# Substitutions in a minibinder against an XRE-family transcriptional regulator

The surface this binder covered was a largely helical, hydrophobic patch, edged by charged side chains and a proline-containing loop. It belonged to an alphaproteobacterial DNA-binding transcriptional regulator with an XRE-family helix-turn-helix domain. All structures and binding outcomes here were computed, not measured.

Target sequence: MSLKAELGRAIRHHRERTGLTQLQLGEAIGRSLQAVGNIERGKSFPELETLEAIAHALDTPVREFFPREDPKSEDAMERILARVTALSPGEREWLDAVLAAILRRPEAQRRIS

Starting binder, 63 residues: MTRAEEERVFERVARRYPNASPEQRSNFRLAYNLVVALSGEDATEEELERAFERALRVIERLQ

The two are predicted to dock like this:
Amino acid sequence: MSLKAELGRAIRHHRERTGLTQLQLGEAIGRSLQAVGNIERGKSFPELETLEAIAHALDTPVREFFPREDPKSEDAMERILARVTALSPGEREWLDAVLAAILRRPEAQRRIS
Amino acid sequence: MTRAEEERVFERVARRYPNASPEQRSNFRLAYNLVVALSGEDATEEELERAFERALRVIERLQ
Repeated sequence: MSLKAELGRAIRHHRERTGLTQLQLGEAIGRSLQAVGNIERGKSFPELETLEAIAHALDTPVREFFPREDPKSEDAMERILARVTALSPGEREWLDAVLAAILRRPEAQRRIS
Repeated sequence: MTRAEEERVFERVARRYPNASPEQRSNFRLAYNLVVALSGEDATEEELERAFERALRVIERLQ
């Protein structure tokens, strides 16, 4: 499964748990129903600003939209890095910006559950 | 871990590659940010360093 598909499925999952329709999420973030649907189906990466707006609308930290893999496992890192190296240069820049933003958020203590 | 502690780990490992190209440095940063994001708040500096070194070996193999 591509990173776009995984991100989209995670966003859909949190949207459904919040009880918003795609239209309602679009209205909350200033995007069309179609734009939300494309993101959830893995057709596009949302711009960082859009991703942050989604996180805010769903009351979910951005990091919760990304897979939880064990970085101590070489097999897990190989799977993730193989996906990352398959991204275009522009998509890699996008991912780098997203990861940097995740790491710089004040609430980034990653609530312990 | 604090952001400062996280950055200390990155610099310690990155210093081992003084001749890295700008593209290689960008890849180092991407790999490290991924490792930190996946490790969670409870990772030690030693654990992050080991995970980062592992990620760099994987990237080397994939090239």

The binder's second and third helices made nearly all the initial contacts. Each mutant was compared with the parent sequence, meaning the best design up to that point, and every substitution was in the binder.

## Isoleucine 59 to phenylalanine

With isoleucine 59 changed to phenylalanine, the complex was predicted to form less readily. Ile59, in the third helix, had rested against the target's Leu81. The mutant had no reliable pose, but an aromatic ring may have been too bulky there.

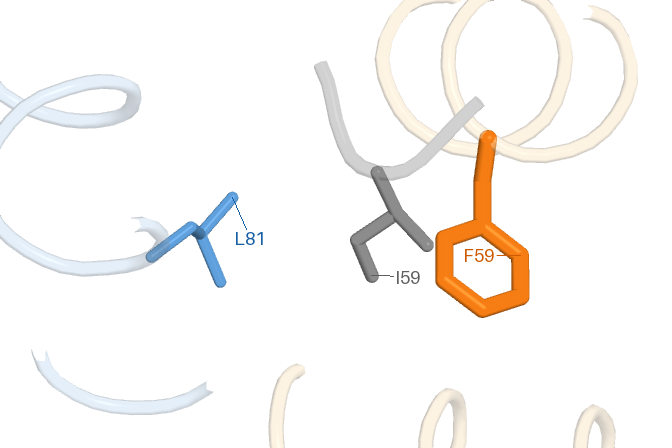
Isoleucine 59 to phenylalanine beside target Leu81, with the old side chain gray, the new one orange and target residues blue. Each close-up shows one of several predicted models, with close polar atoms joined by dashes; the text follows the consensus of the predictions, so the two can differ.

## Arginine 3 to asparagine, asparagine 27 to glutamine

Carrying arginine 3 to asparagine and asparagine 27 to glutamine, the binder underperformed the parent in predicted binding. Arg3, in the first helix, had sat near the target's like-charged Arg104, while Asn27, in the second, hydrogen-bonded to target Arg92. Any relief of repulsion was apparently outweighed, though without a dependable pose the cause stayed unclear.

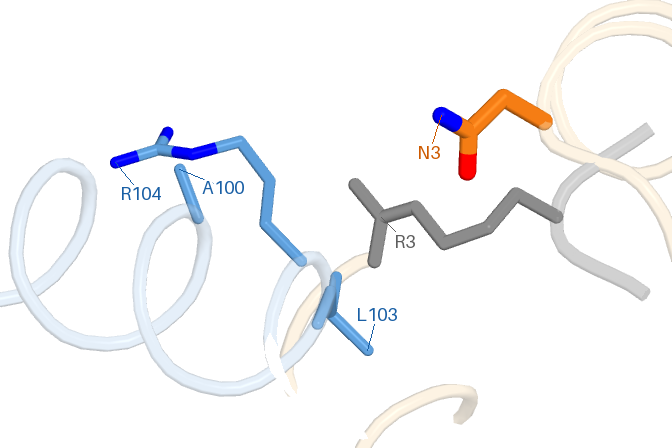
Arginine 3 to asparagine, with target Ala100, Leu103 and Arg104.

## Alanine 37 to serine

The alanine 37 to serine mutant was predicted to perform like the parent. Ala37, in the second helix, had only grazed the target's Arg63, Leu99 and Leu103, whereas serine packed against Leu103. So small an addition seemed to matter little, and it was not kept.

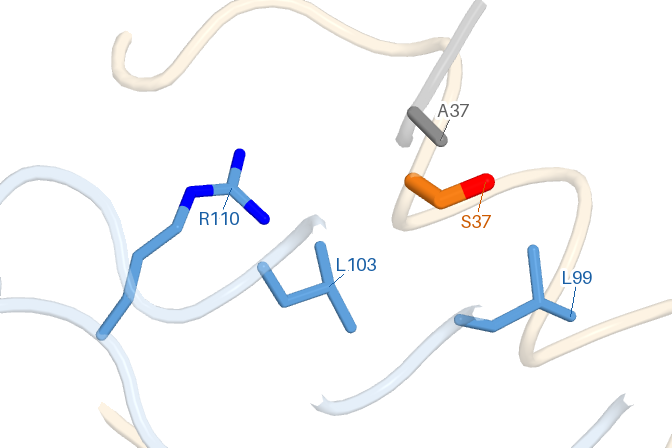
Alanine 37 to serine, with target Leu99, Leu103 and Arg110.

## Alanine 37 to aspartate, leucine 38 to asparagine

Changing alanine 37 to aspartate and leucine 38 to asparagine sharply reduced predicted target engagement. Leu38 had lain against the target's Glu69, Pro71 and Met77. No trustworthy pose emerged, but burying a carboxylate and an amide near hydrophobic side chains would plausibly be costly.

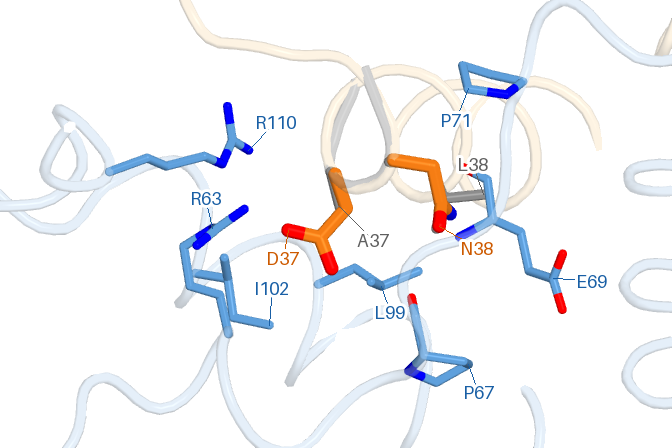
Alanine 37 to aspartate and leucine 38 to asparagine, with target residues including Arg63, Glu69, Pro71 and Leu99.

## Arginine 57 to glutamate

Arginine 57 to glutamate destabilized the modelled complex. Arg57, in the third helix, had made no persistent target contact, and the mutant could not be placed with confidence. Repulsion from the target's nearby Glu74 was possible, but the contacts did not explain the loss.

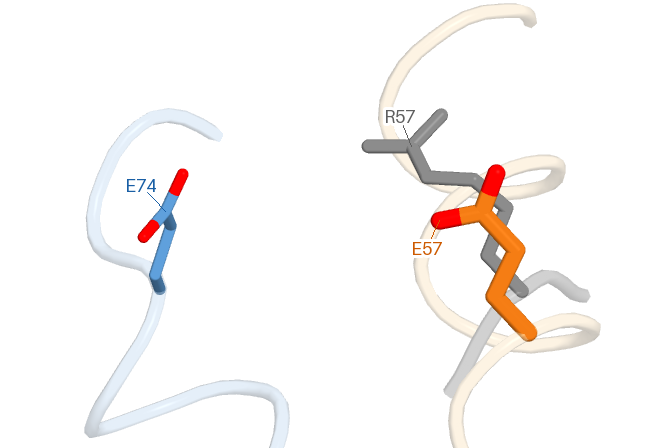
Arginine 57 to glutamate, with target Glu74.

## Leucine 38 to phenylalanine, alanine 55 to proline

For leucine 38 to phenylalanine with alanine 55 to proline, the prediction was no real difference. The binder shifted, with Phe38 leaving the leucine's site for the target's Val62, Arg63, Phe66, Leu99 and Ile102. Pro55 pressed on target Met77, which alanine had only brushed, but binder Arg54 lost its hydrogen bond to the target's Pro71 backbone. Gains and losses apparently cancelled, and the parent stood.

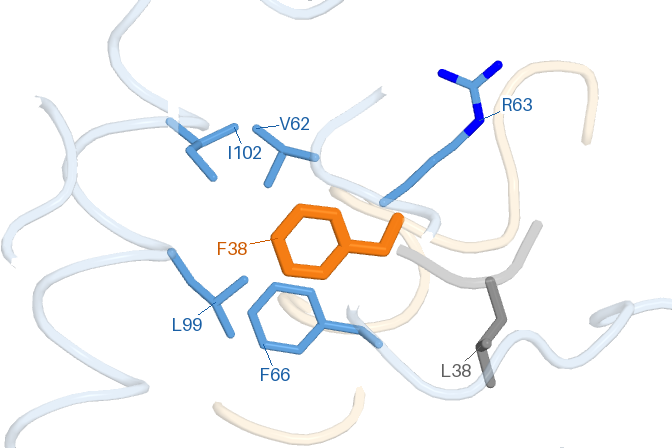
Leucine 38 to phenylalanine, with target Val62, Arg63, Phe66, Leu99 and Ile102.

## Aspartate 42 to leucine

Once aspartate 42 became leucine, the complex was expected to form less readily. This loop residue had no lasting target contact, and the mutant's placement was uncertain, so the contacts offered no explanation.

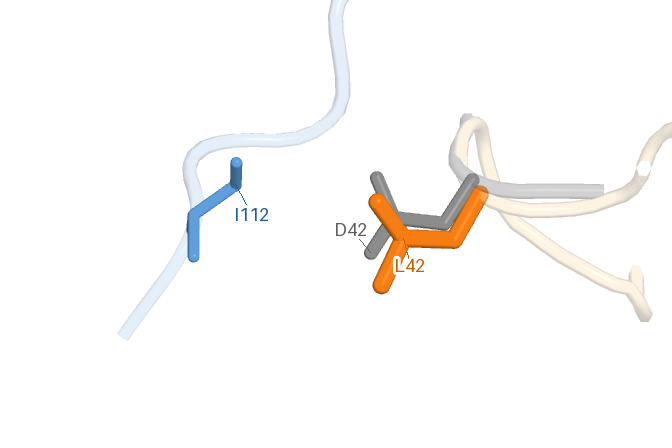
Aspartate 42 to leucine, with target Ile112.

## Asparagine 33 to arginine, leucine 38 to phenylalanine

A binder bearing asparagine 33 to arginine and leucine 38 to phenylalanine fell below the parent in predicted binding, with no settled pose. Asn33 had hydrogen-bonded to the target's Asp96 and packed against Leu99 and Leu103, a site arginine might have crowded. Phe38 had been tolerated earlier, but only alongside Pro55 in a shifted pose, so either substitution could have been responsible.

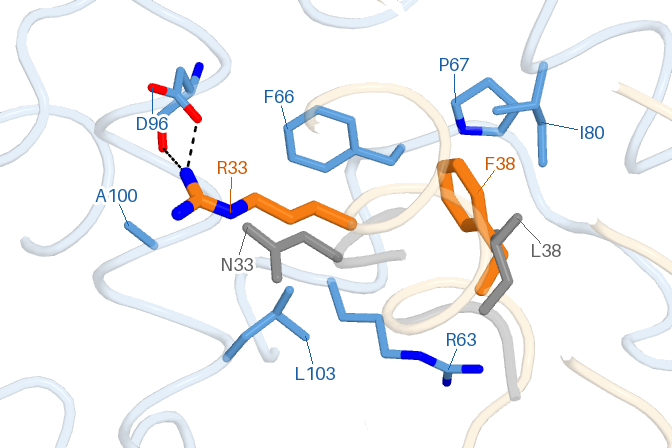
Asparagine 33 to arginine and leucine 38 to phenylalanine, with target residues including Phe66, Ile80, Asp96 and Leu103.

## Leucine 38 to histidine

Assessed alone, leucine 38 to histidine was predicted to underperform the parent. No convincing pose was found. The polar imidazole was probably a poor replacement for leucine against the target's Pro71 and Met77.

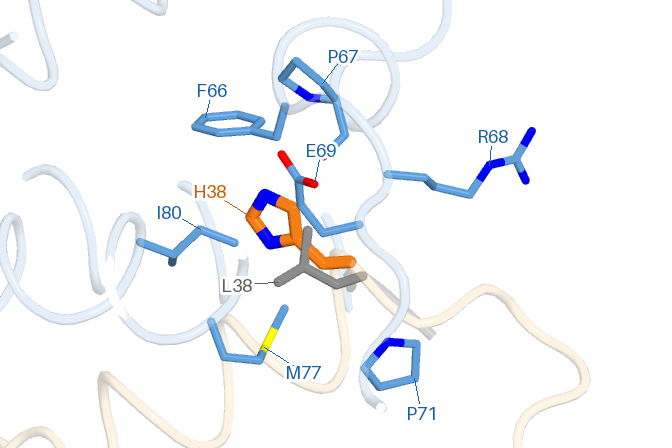
Leucine 38 to histidine, with target residues including Glu69, Pro71 and Met77.

## Leucine 30 to isoleucine, valine 36 to arginine

Together, leucine 30 to isoleucine and valine 36 to arginine improved predicted target engagement. In the second helix, Leu30 had contacted the target's Val84, Leu95 and Asp96, whereas Ile30 met Arg92 and Leu95. Arg36 kept valine's contact with target Leu103, presumably through its aliphatic stem, and binder Arg3 no longer sat close to target Arg104. Neither substitution could be credited separately, and both entered the parent sequence.

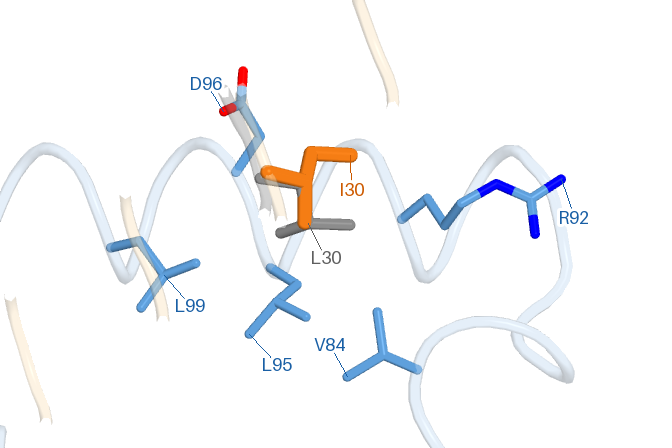
Leucine 30 to isoleucine, with target Val84, Arg92, Leu95, Asp96 and Leu99.

## Glutamate 6 to aspartate, arginine 36 to isoleucine

Glutamate 6 to aspartate with arginine 36 to isoleucine greatly destabilized the modelled complex, leaving no reliable pose. Glu6, in the first helix, had just reached the target's Arg105, and Arg36 had lain on target Leu103. Both replacements were shorter, and both favor helices less, so reach or helix stability may have suffered.

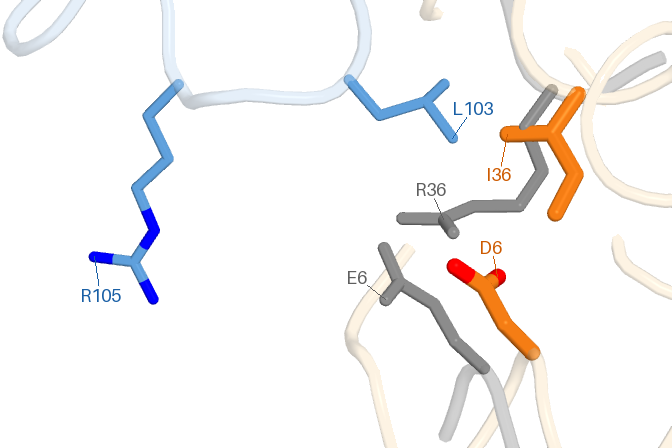
Glutamate 6 to aspartate and arginine 36 to isoleucine, with target Leu103 and Arg105.

## Arginine 3 to leucine

Arginine 3 to leucine made no appreciable predicted difference. Neither side chain held a contact with the target, so there was probably no repulsion left to relieve. Arg3 stayed.

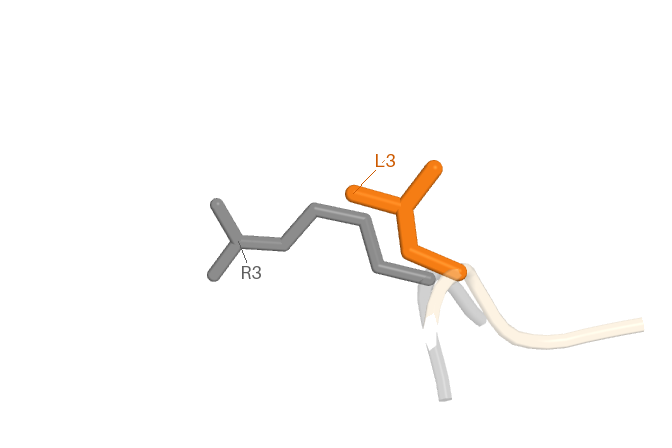
Arginine 3 to leucine, with no target residue near enough to draw.

## Alanine 37 to glycine, isoleucine 59 to methionine

With alanine 37 changed to glycine and isoleucine 59 to methionine, the complex was predicted to form much less readily. Gly37 skimmed the target much as alanine had, and Met59 still met target Leu81. These contacts hardly accounted for the drop, though glycine may have loosened the second helix.

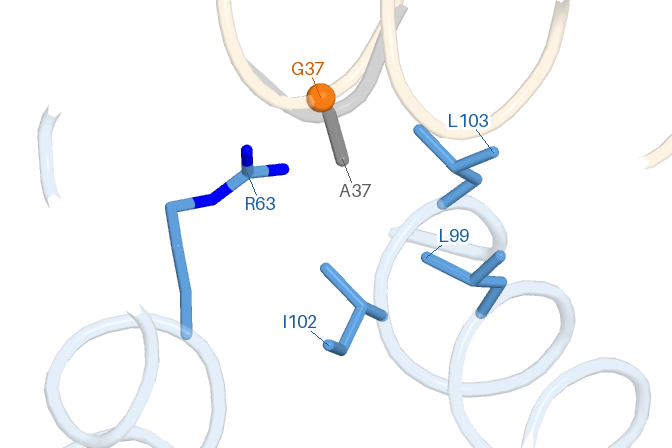
Alanine 37 to glycine, with target Arg63, Leu99, Ile102 and Leu103.

## Arginine 16 to glutamine, arginine 36 to valine

The mutant combining arginine 16 to glutamine and arginine 36 to valine trailed the parent in predicted binding. Position 16, in the first helix, had no steady target contact either way. Val36 still touched target Leu103, and binder Glu6 even gained a salt bridge to target Arg105. The contacts left the loss unexplained, although both mutants that removed Arg36 had fared worse, each with a second substitution.

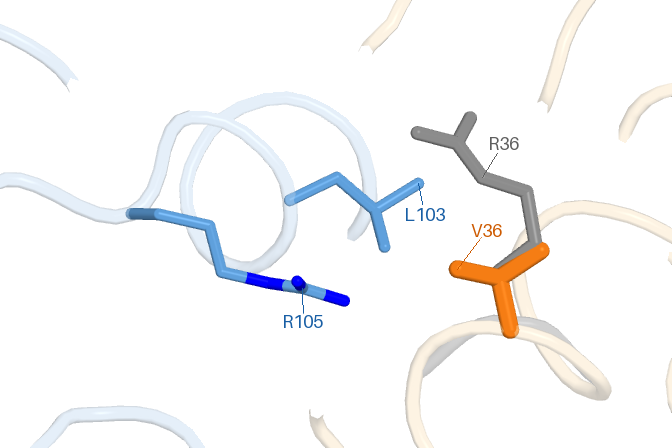
Arginine 36 to valine, with target Leu103 and Arg105.

## Arginine 54 to glutamine, alanine 55 to methionine

Arginine 54 to glutamine with alanine 55 to methionine was computed to underperform the parent. Gln54 lost arginine's hydrogen bond to the target's Pro71 backbone and its packing on Lys72. Met55 reached target Met77 and Ile80, but binder Leu38 lost target Pro71, and binder Leu62 lost target Leu81 and Ala82. The added bulk may have levered the third helix away.

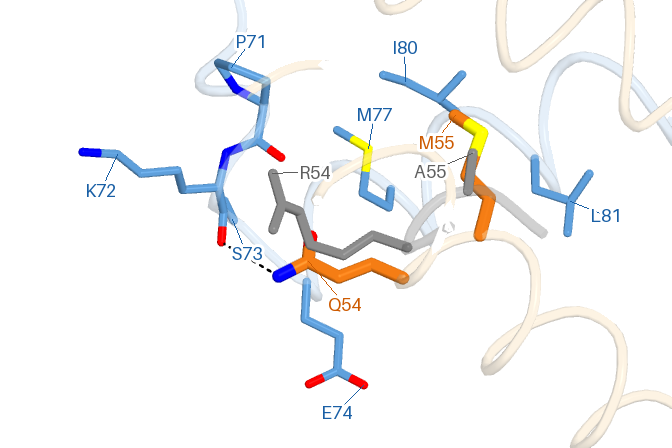
Arginine 54 to glutamine and alanine 55 to methionine, with target residues including Pro71, Lys72, Met77 and Ile80.

## Asparagine 33 to methionine, glutamate 41 to tyrosine

Changing asparagine 33 to methionine and glutamate 41 to tyrosine reduced predicted engagement. Met33 retained the target's Leu99 and Leu103 and added Ala100, while Tyr41, in the loop, lost glutamate's contact with target Arg105. Giving up an acid beside that arginine may have outweighed the extra packing.

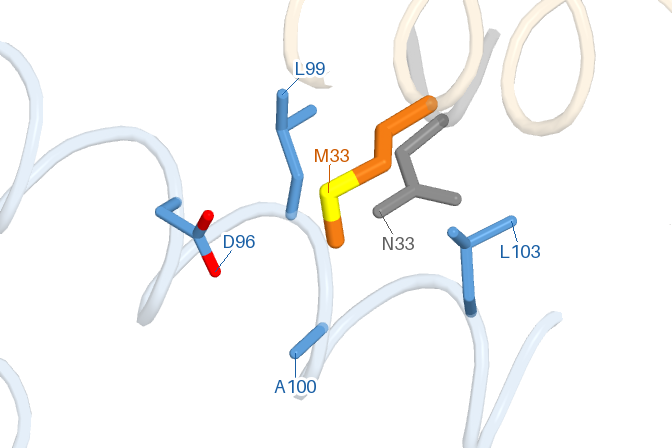
Asparagine 33 to methionine, with target Asp96, Leu99, Ala100 and Leu103.

## Alanine 37 to leucine, valine 58 to isoleucine

Alanine 37 to leucine with valine 58 to isoleucine stabilized the modelled complex. Leu37 packed against the target's Arg63 and Phe66, where alanine had made only glancing contacts. Ile58 kept valine's contacts with target Met77, Glu78 and Leu81 and added Glu74. The larger aliphatic side chains probably filled spare room, although their shares could not be separated. Both were carried forward.

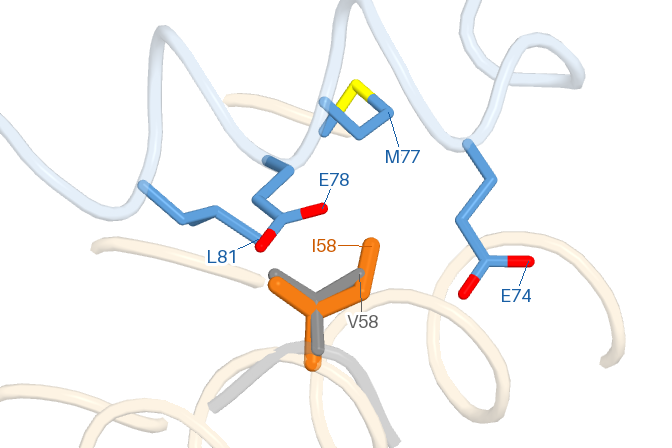
Valine 58 to isoleucine, with target Glu74, Met77, Glu78 and Leu81.

## Asparagine 27 to leucine

For asparagine 27 to leucine, the predicted verdict was better binding, and the substitution was kept. Leucine gave up the hydrogen bond to the target's Arg92 but still packed against that residue and gained Thr85, while binder Ile30 lost a contact with target Val84. Nonpolar packing on the arginine's stem seemed worth more than the hydrogen bond.

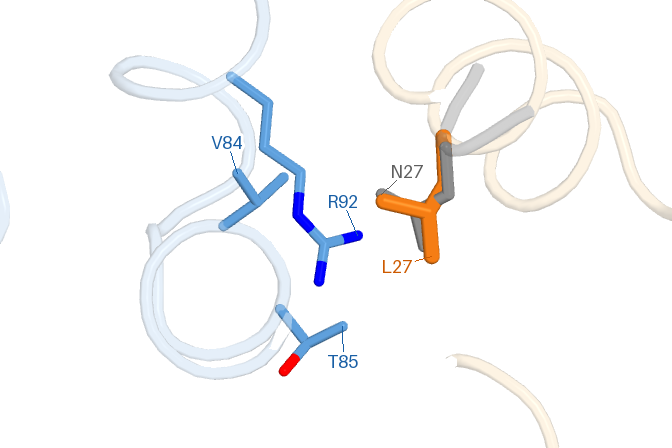
Asparagine 27 to leucine, with target Val84, Thr85 and Arg92.

## What this target wants from a binder

The best design added Leu27, Ile30, Arg36, Leu37 and Ile58 to the starting binder. It was predicted to bind far better, with a confidently modelled interface.

Final binder: MTRAEEERVFERVARRYPNASPEQRSLFRIAYNLVRLLSGEDATEEELERAFERALRIIERLQ

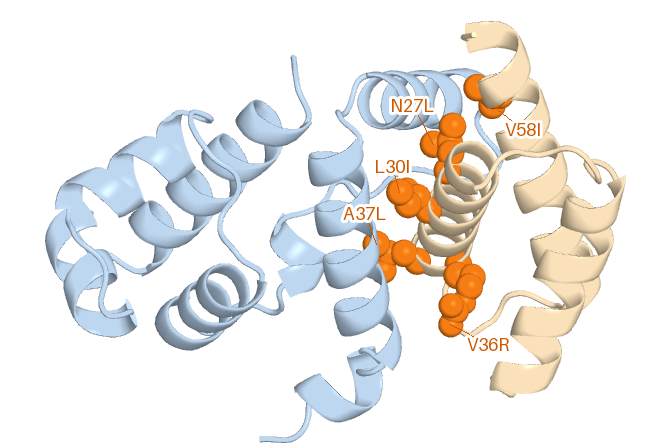
The final complex, with the target pale blue, the binder pale orange and substituted side chains as orange spheres.

The predictions favored an aliphatic face on the binder's second helix: Leu27 against target Thr85 and Arg92, Ile30 against Arg92 and Leu95, Leu34 against Leu99, Leu37 against Arg63 and Leu103, and Leu38 against Pro71 and Met77. On the third helix, Ile58, Ile59 and Leu62 gathered around the target's Leu81.

Around this core they favored keeping the binder's polar residues. Arg54 hydrogen-bonded to the target's Pro71 backbone, Arg61 formed salt bridges with target Glu74 and Glu78, and Asn33 and Arg36 lay against target Leu103.

Substitutions tested alone argued against histidine at binder position 38, phenylalanine at 59, glutamate at 57 and leucine at 42, even though the last two positions lacked steady contacts. Paired substitutions cautioned, less firmly, against aspartate or glycine at 37, asparagine at 38, and replacing Asn33, Arg36 or Arg54.